# Varying a minibinder against PqqD

The target is bacterial pyrroloquinoline quinone biosynthesis protein PqqD: MDPTPTGTTRTTSGTRPFVEVSGTDRPRLARHVRLAYSRTRQRPVLLHPETVVVLNGSGAEILKLCDGRHTVAEIMAELGTRYESVPDDQVRRFLARLVARRWVELADG

The starting design is a 71-residue minibinder: GINPFGREISKEETIELYVEYMHDVLNDPSVSKKEKREQLEQSYEIMKRYDKKDPNYIKLSAIVKKIKKLL

Co-folded model of the target and the binder:
């Protein structure tokens, strides 16, 4: 037997869905997703028909700007007026994860 | 810095949060009838994942019935 491992194990970055979010994309919450606040958890939450995600406060602030009209670059600029540093990579990764799950949609600019 | 991503929550926490949310929908007169209908449909999808004897299923079902009477 062996083939070996064809396991190509590689592995590499292609082992999970790859979604890239650019500064010119215009993200918005998908049609059946709602941003809300849970009083019992004292946290913002993202409601999806199959599950709920509890967000940190910055996640909620990012998603409030995801109205399909702001580009990611504009979102970053607005966040920069509210926070001392806005790590571009973290915001884009957050949005990419939500796009991969189809909770956020990207519109072309 | 920004750390936006929260934790995934358990199946039990999920329906608890839906019960809380739908209670707010029921009691908020600014939520349109169209929005209430959309939220009912999503509640039915969530309910499919739980046992009908689950206390939170029962609570959600009761809230759904009350919202339907408003429509």

The site on PqqD spans strands bearing L47 and V52 to L55, helices bearing I62, F94 and R101, and loops bearing H32, R41 and N56. The binder meets it with an N-terminal loop, a short strand and two helices. Every structure and binding change here is computed, not measured. Each candidate makes replacements in the incumbent, the best binder so far.

1. Does N3G gain or lose affinity for the target? It gains a great deal of predicted affinity and becomes the incumbent. The backbone of N3 hydrogen-bonds to target N56 and S58, whereas glycine only grazes target R97. The loop rearranges, with binder P4 and F5 forming new backbone bonds to N56 and binder I2 taking over from P4 against target F94. Removing asparagine may allow a better fit.

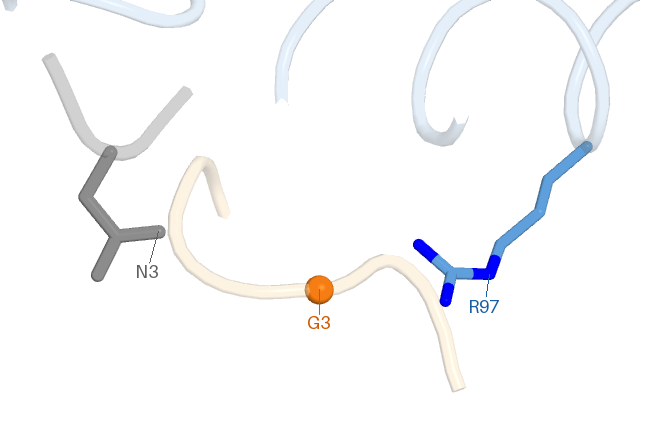
N3G near target R97, with the old binder overlaid on the new pose, the old residue gray, the new orange and the target blue. Here and below, any dashes link polar atoms that lie close in one sampled model; some don't hold up in repeat predictions, and the text doesn't count them.

2. After Q39W, does the binder hold the target more or less avidly? Less avidly, the prediction says, so glutamine stays. In the second helix, Q39 only brushes target R34, while tryptophan rests against R34 and L47. Binder R49 loses its hydrogen bond to the backbone of target E50, so the bulk may shift the helix unfavorably.

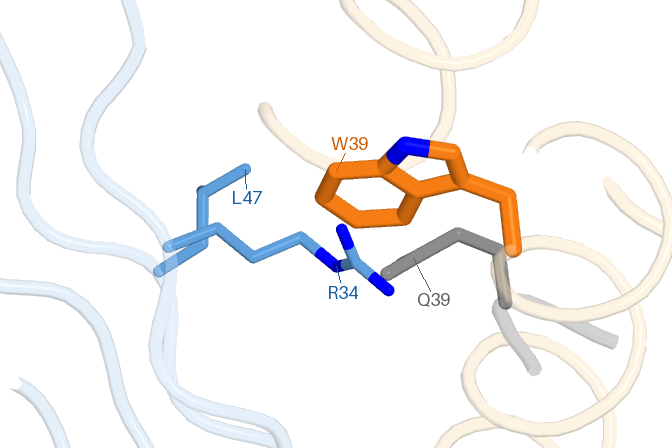
Q39W beside target R34 and L47.

3. Is it true that G3E binds about as well as the incumbent? True, as modelled, and glycine is kept. Glutamate makes no lasting target contact from this loop position. Since it serves about equally, the earlier gain probably owes more to losing asparagine than to glycine's flexibility.

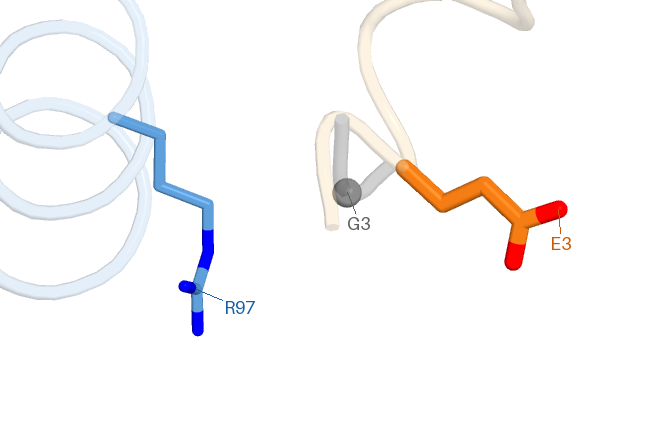
G3E with target R97.

4. Would Y18W/E38I hurt binding? No, it is predicted to help, and both replacements enter the incumbent. In the first helix, tryptophan preserves tyrosine's packing against target L47 and H48 and its hydrogen bond to the H48 backbone, while trading target V52 for P49. In the second, isoleucine gives up a salt bridge to target R34. A broad ring suits proline, but neither replacement can take the credit alone.

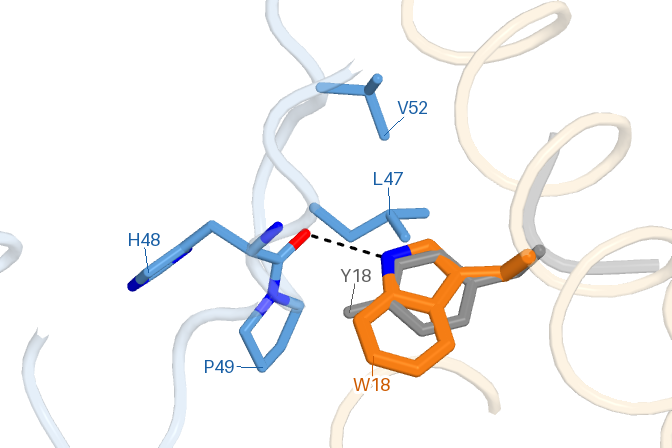
Y18W among target L47, H48, P49 and V52.

5. Does affinity rise or fall with E8D/E35D? Computed affinity falls, and both glutamates stay. On the strand, D8 keeps the salt bridge to target R101, but in the second helix D35 loses the one to target R34. Aspartate's shorter reach at 35 is a plausible cause, though the pair is not separated.

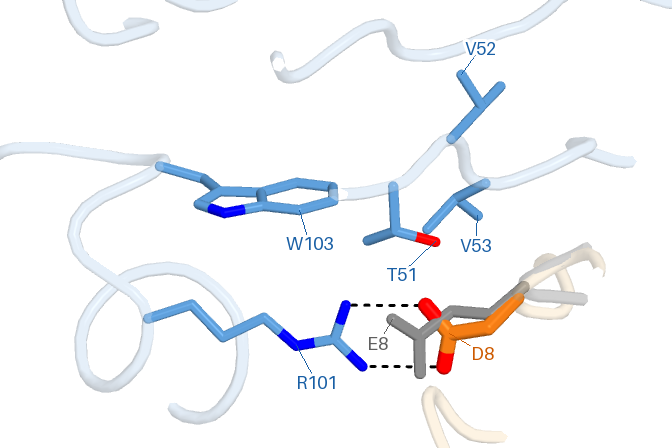
E8D with target R101, W103 and T51 to V53.

6. With F5D, is binding tighter or looser? Far looser in the prediction, so the incumbent stands. The loop's phenylalanine sits in a largely nonpolar pocket that includes target I62, V86, V91 and F94. Aspartate abandons that packing, and its backbone bond moves from target N56 to V54. A small charged group is presumably a poor substitute for the ring.

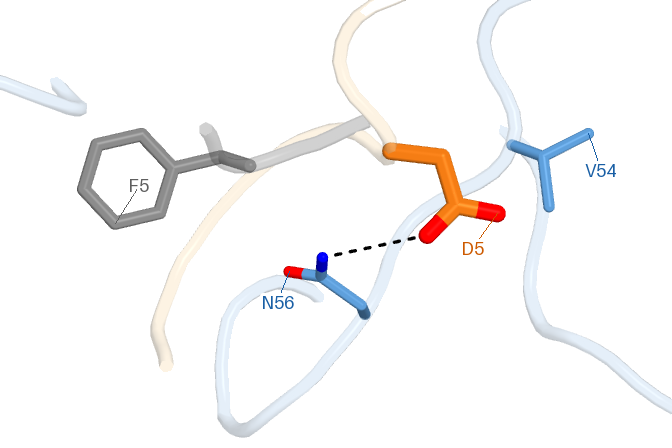
F5D near target V54 and N56, with the old binder overlaid on the new pose.

7. Are G6W and the incumbent about equal? No, the candidate is predicted to bind far worse and is dropped. Glycine lies lightly along target V53 to N56, while tryptophan presses on target V53, L55, F94, R97 and L98. Binder I9 loses its backbone bond to target V52, suggesting that the bulk disturbs the pairing of the strands.

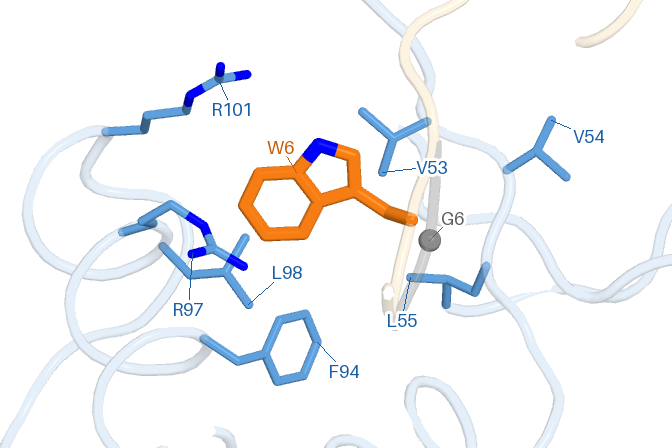
G6W among target V53, L55, F94, R97 and L98.

8. Does E16Y harm binding? No, it is essentially neutral as computed, and the incumbent is unchanged. This first-helix position exchanges a salt bridge to target R41 for packing against target T40. The two may balance, or neither may matter much.

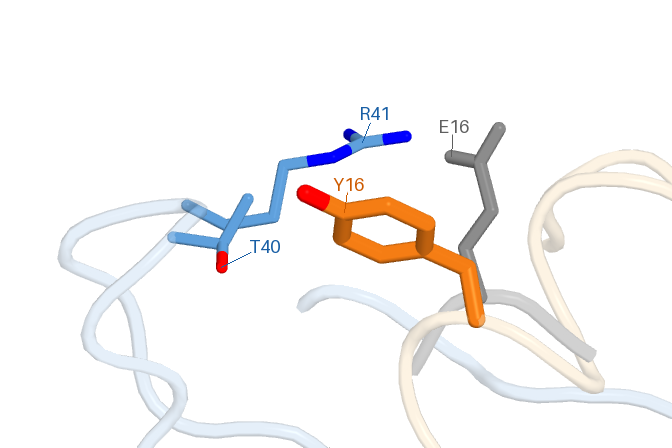
E16Y beside target T40 and R41.

9. Does G6M gain or lose affinity? It loses predicted affinity, so glycine remains. Methionine reaches beyond glycine's light contacts to lie against target V53, F94, R97 and L98. As with tryptophan, the backbone bond between binder I9 and target V52 disappears, and extra nonpolar contact apparently cannot repay it.

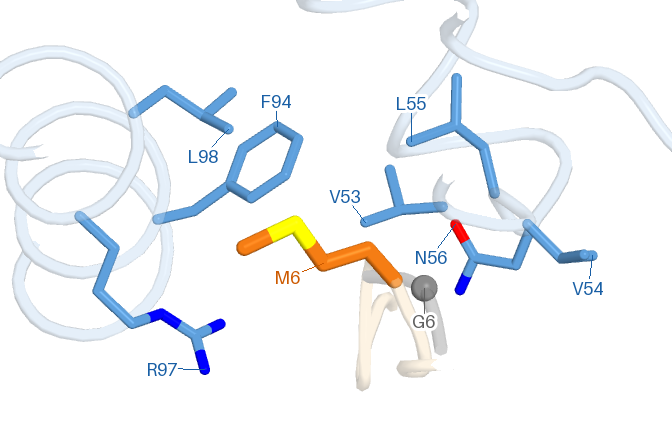
G6M among target V53, F94, R97 and L98.

10. After Q42N, does the binder hold on more or less avidly? More avidly, by prediction, and this candidate becomes the incumbent. Both amides sit against target H32 and P49 from the second helix, but asparagine adds hydrogen bonds to the backbone and side chain of H32. Being one carbon shorter seems to place the amide better. Binder E41 also settles against that histidine.

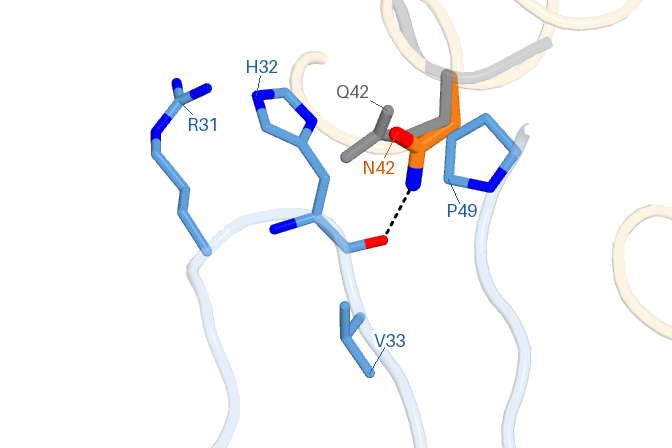
Q42N with target R31, H32, V33 and P49.

11. Is it true that W18K matches the incumbent? False; its modelled binding is worse, and tryptophan stays. Lysine only skims target L47, H48 and V52, losing the ring's packing and its bond to the H48 backbone. This patch accommodates tyrosine and tryptophan, so it appears to prefer an aromatic ring to a flexible charged chain.

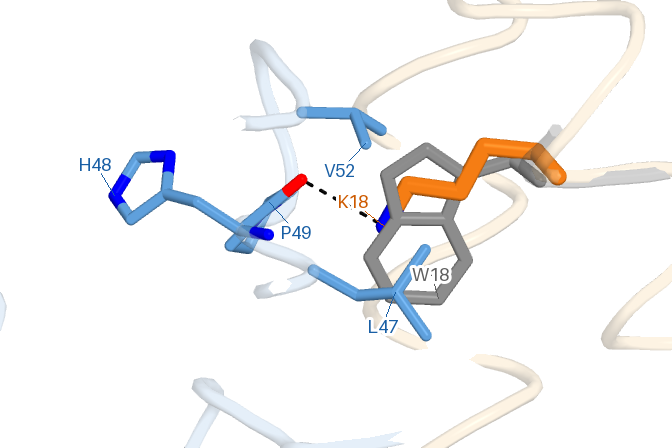
W18K among target L47, H48, P49 and V52.

12. Would binding suffer with P4Q? No, the prediction hardly moves, and proline is retained. Either residue hydrogen-bonds to target N56 through its backbone, which may explain why this loop position accepts such different side chains.

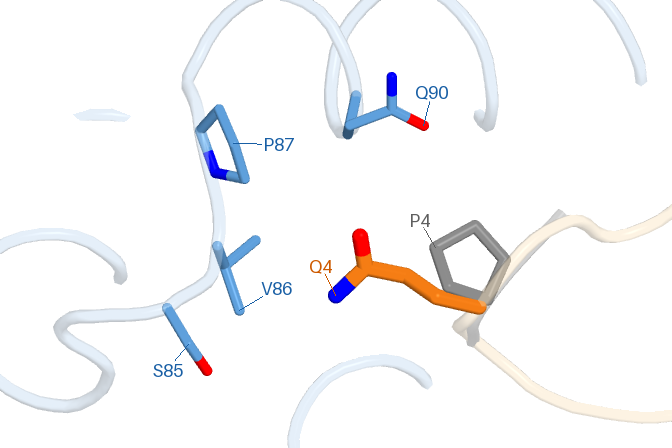
P4Q near target S85, V86, P87 and Q90.

13. Does R7M/I9L raise or lower affinity? Neither; computed affinity is about the same, and the pair is not adopted. Binder positions 7 and 9 keep their backbone bonds to target V54 and V52, respectively. Leucine preserves isoleucine's packing on those valines and adds contacts with target R41 and T51. Intact strand pairing may matter more here than the exact side chains.

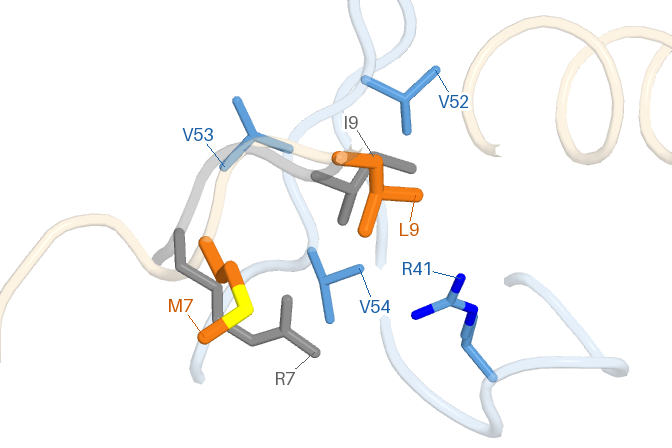
R7M/I9L with target R41, V52, V53 and V54.

14. With N42 now in the binder, does F5D bind more or less avidly? Less avidly, as modelled, so phenylalanine stays. This time aspartate retains the backbone bond to target N56 but again leaves the pocket. That points to lost ring packing as the common cause.

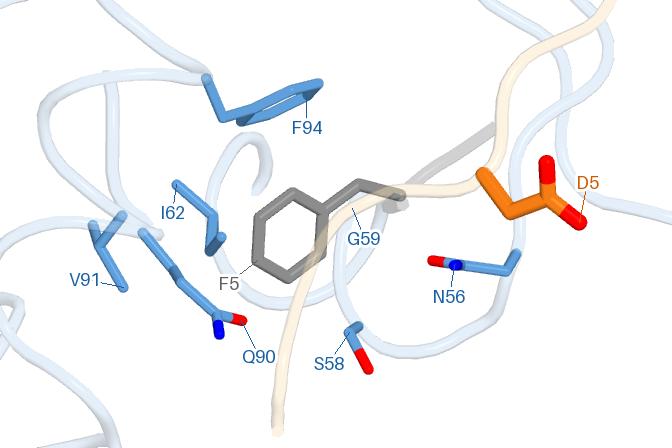
F5D with target N56, I62, V91 and F94.

15. Does I2S bind about as well as the incumbent? Yes, the two are predicted to be comparable, and isoleucine is kept. Serine gives up the loop's packing against target V53 and F94 and a backbone bond to target R97. The contacts do not clearly explain why this costs so little.

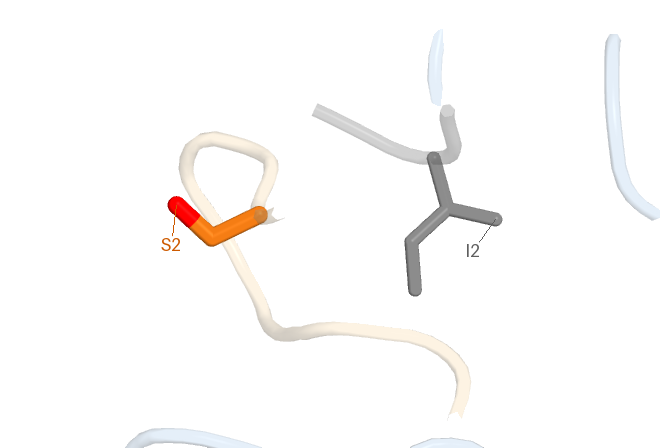
I2S, with the old binder overlaid on the new pose and no target residue near enough to draw.

16. Would E8W/E20L hurt binding? Yes, predicted binding suffers greatly, and the incumbent stands. On the strand, tryptophan swaps the salt bridge to target R101 for packing against target T51, V53, R101 and W103. In the first helix, leucine touches target T40 but cannot make glutamate's hydrogen bonds to target S38, R39 and T40. Either polar loss, or both, could be responsible.

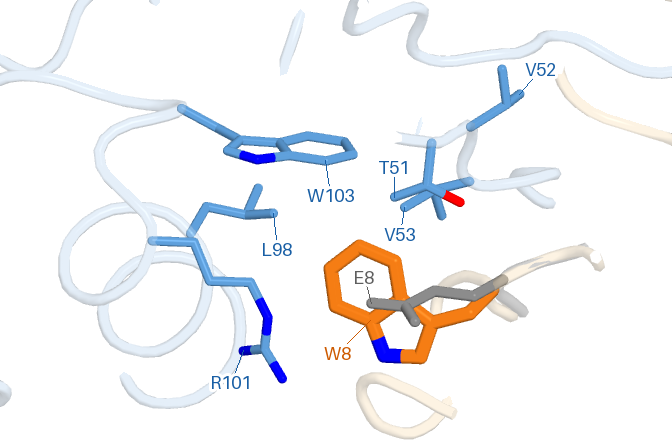
E8W among target T51, V53, R101 and W103.

The best design carries N3G/Y18W/E38I/Q42N and is predicted to bind far better than the start, with a confidently modelled interface. Its sequence is: GIGPFGREISKEETIELWVEYMHDVLNDPSVSKKEKRIQLENSYEIMKRYDKKDPNYIKLSAIVKKIKKLL

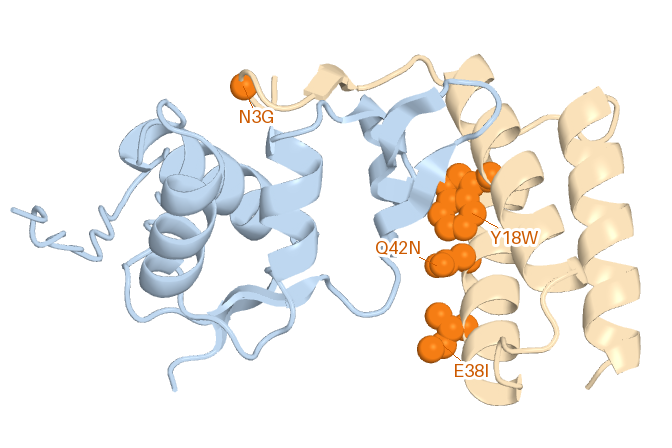
The final complex, with the target pale blue, the binder pale orange and the side chains that differ from the start as orange spheres.

What, then, does PqqD want from a binder? The predictions favor phenylalanine at binder position 5, filling the pocket around target I62 and F94, and glycine at 6, which seems to let the neighboring backbone pair with target V52 and V54. They favor an aromatic hydrogen-bond donor at 18, against target L47 and H48, and asparagine at 42, beside target H32. Glutamates at 8, 20 and 35, facing target R101, S38 to T40 and R34 respectively, look worth keeping, though that evidence comes from paired replacements.

Binder positions 2, 4, 7, 9 and 16 tolerate the replacements tried. The predictions disfavor asparagine at 3, aspartate at 5, lysine at 18 and bulky side chains at 6 or 39, where added packing comes with the loss of a hydrogen bond to the target's backbone.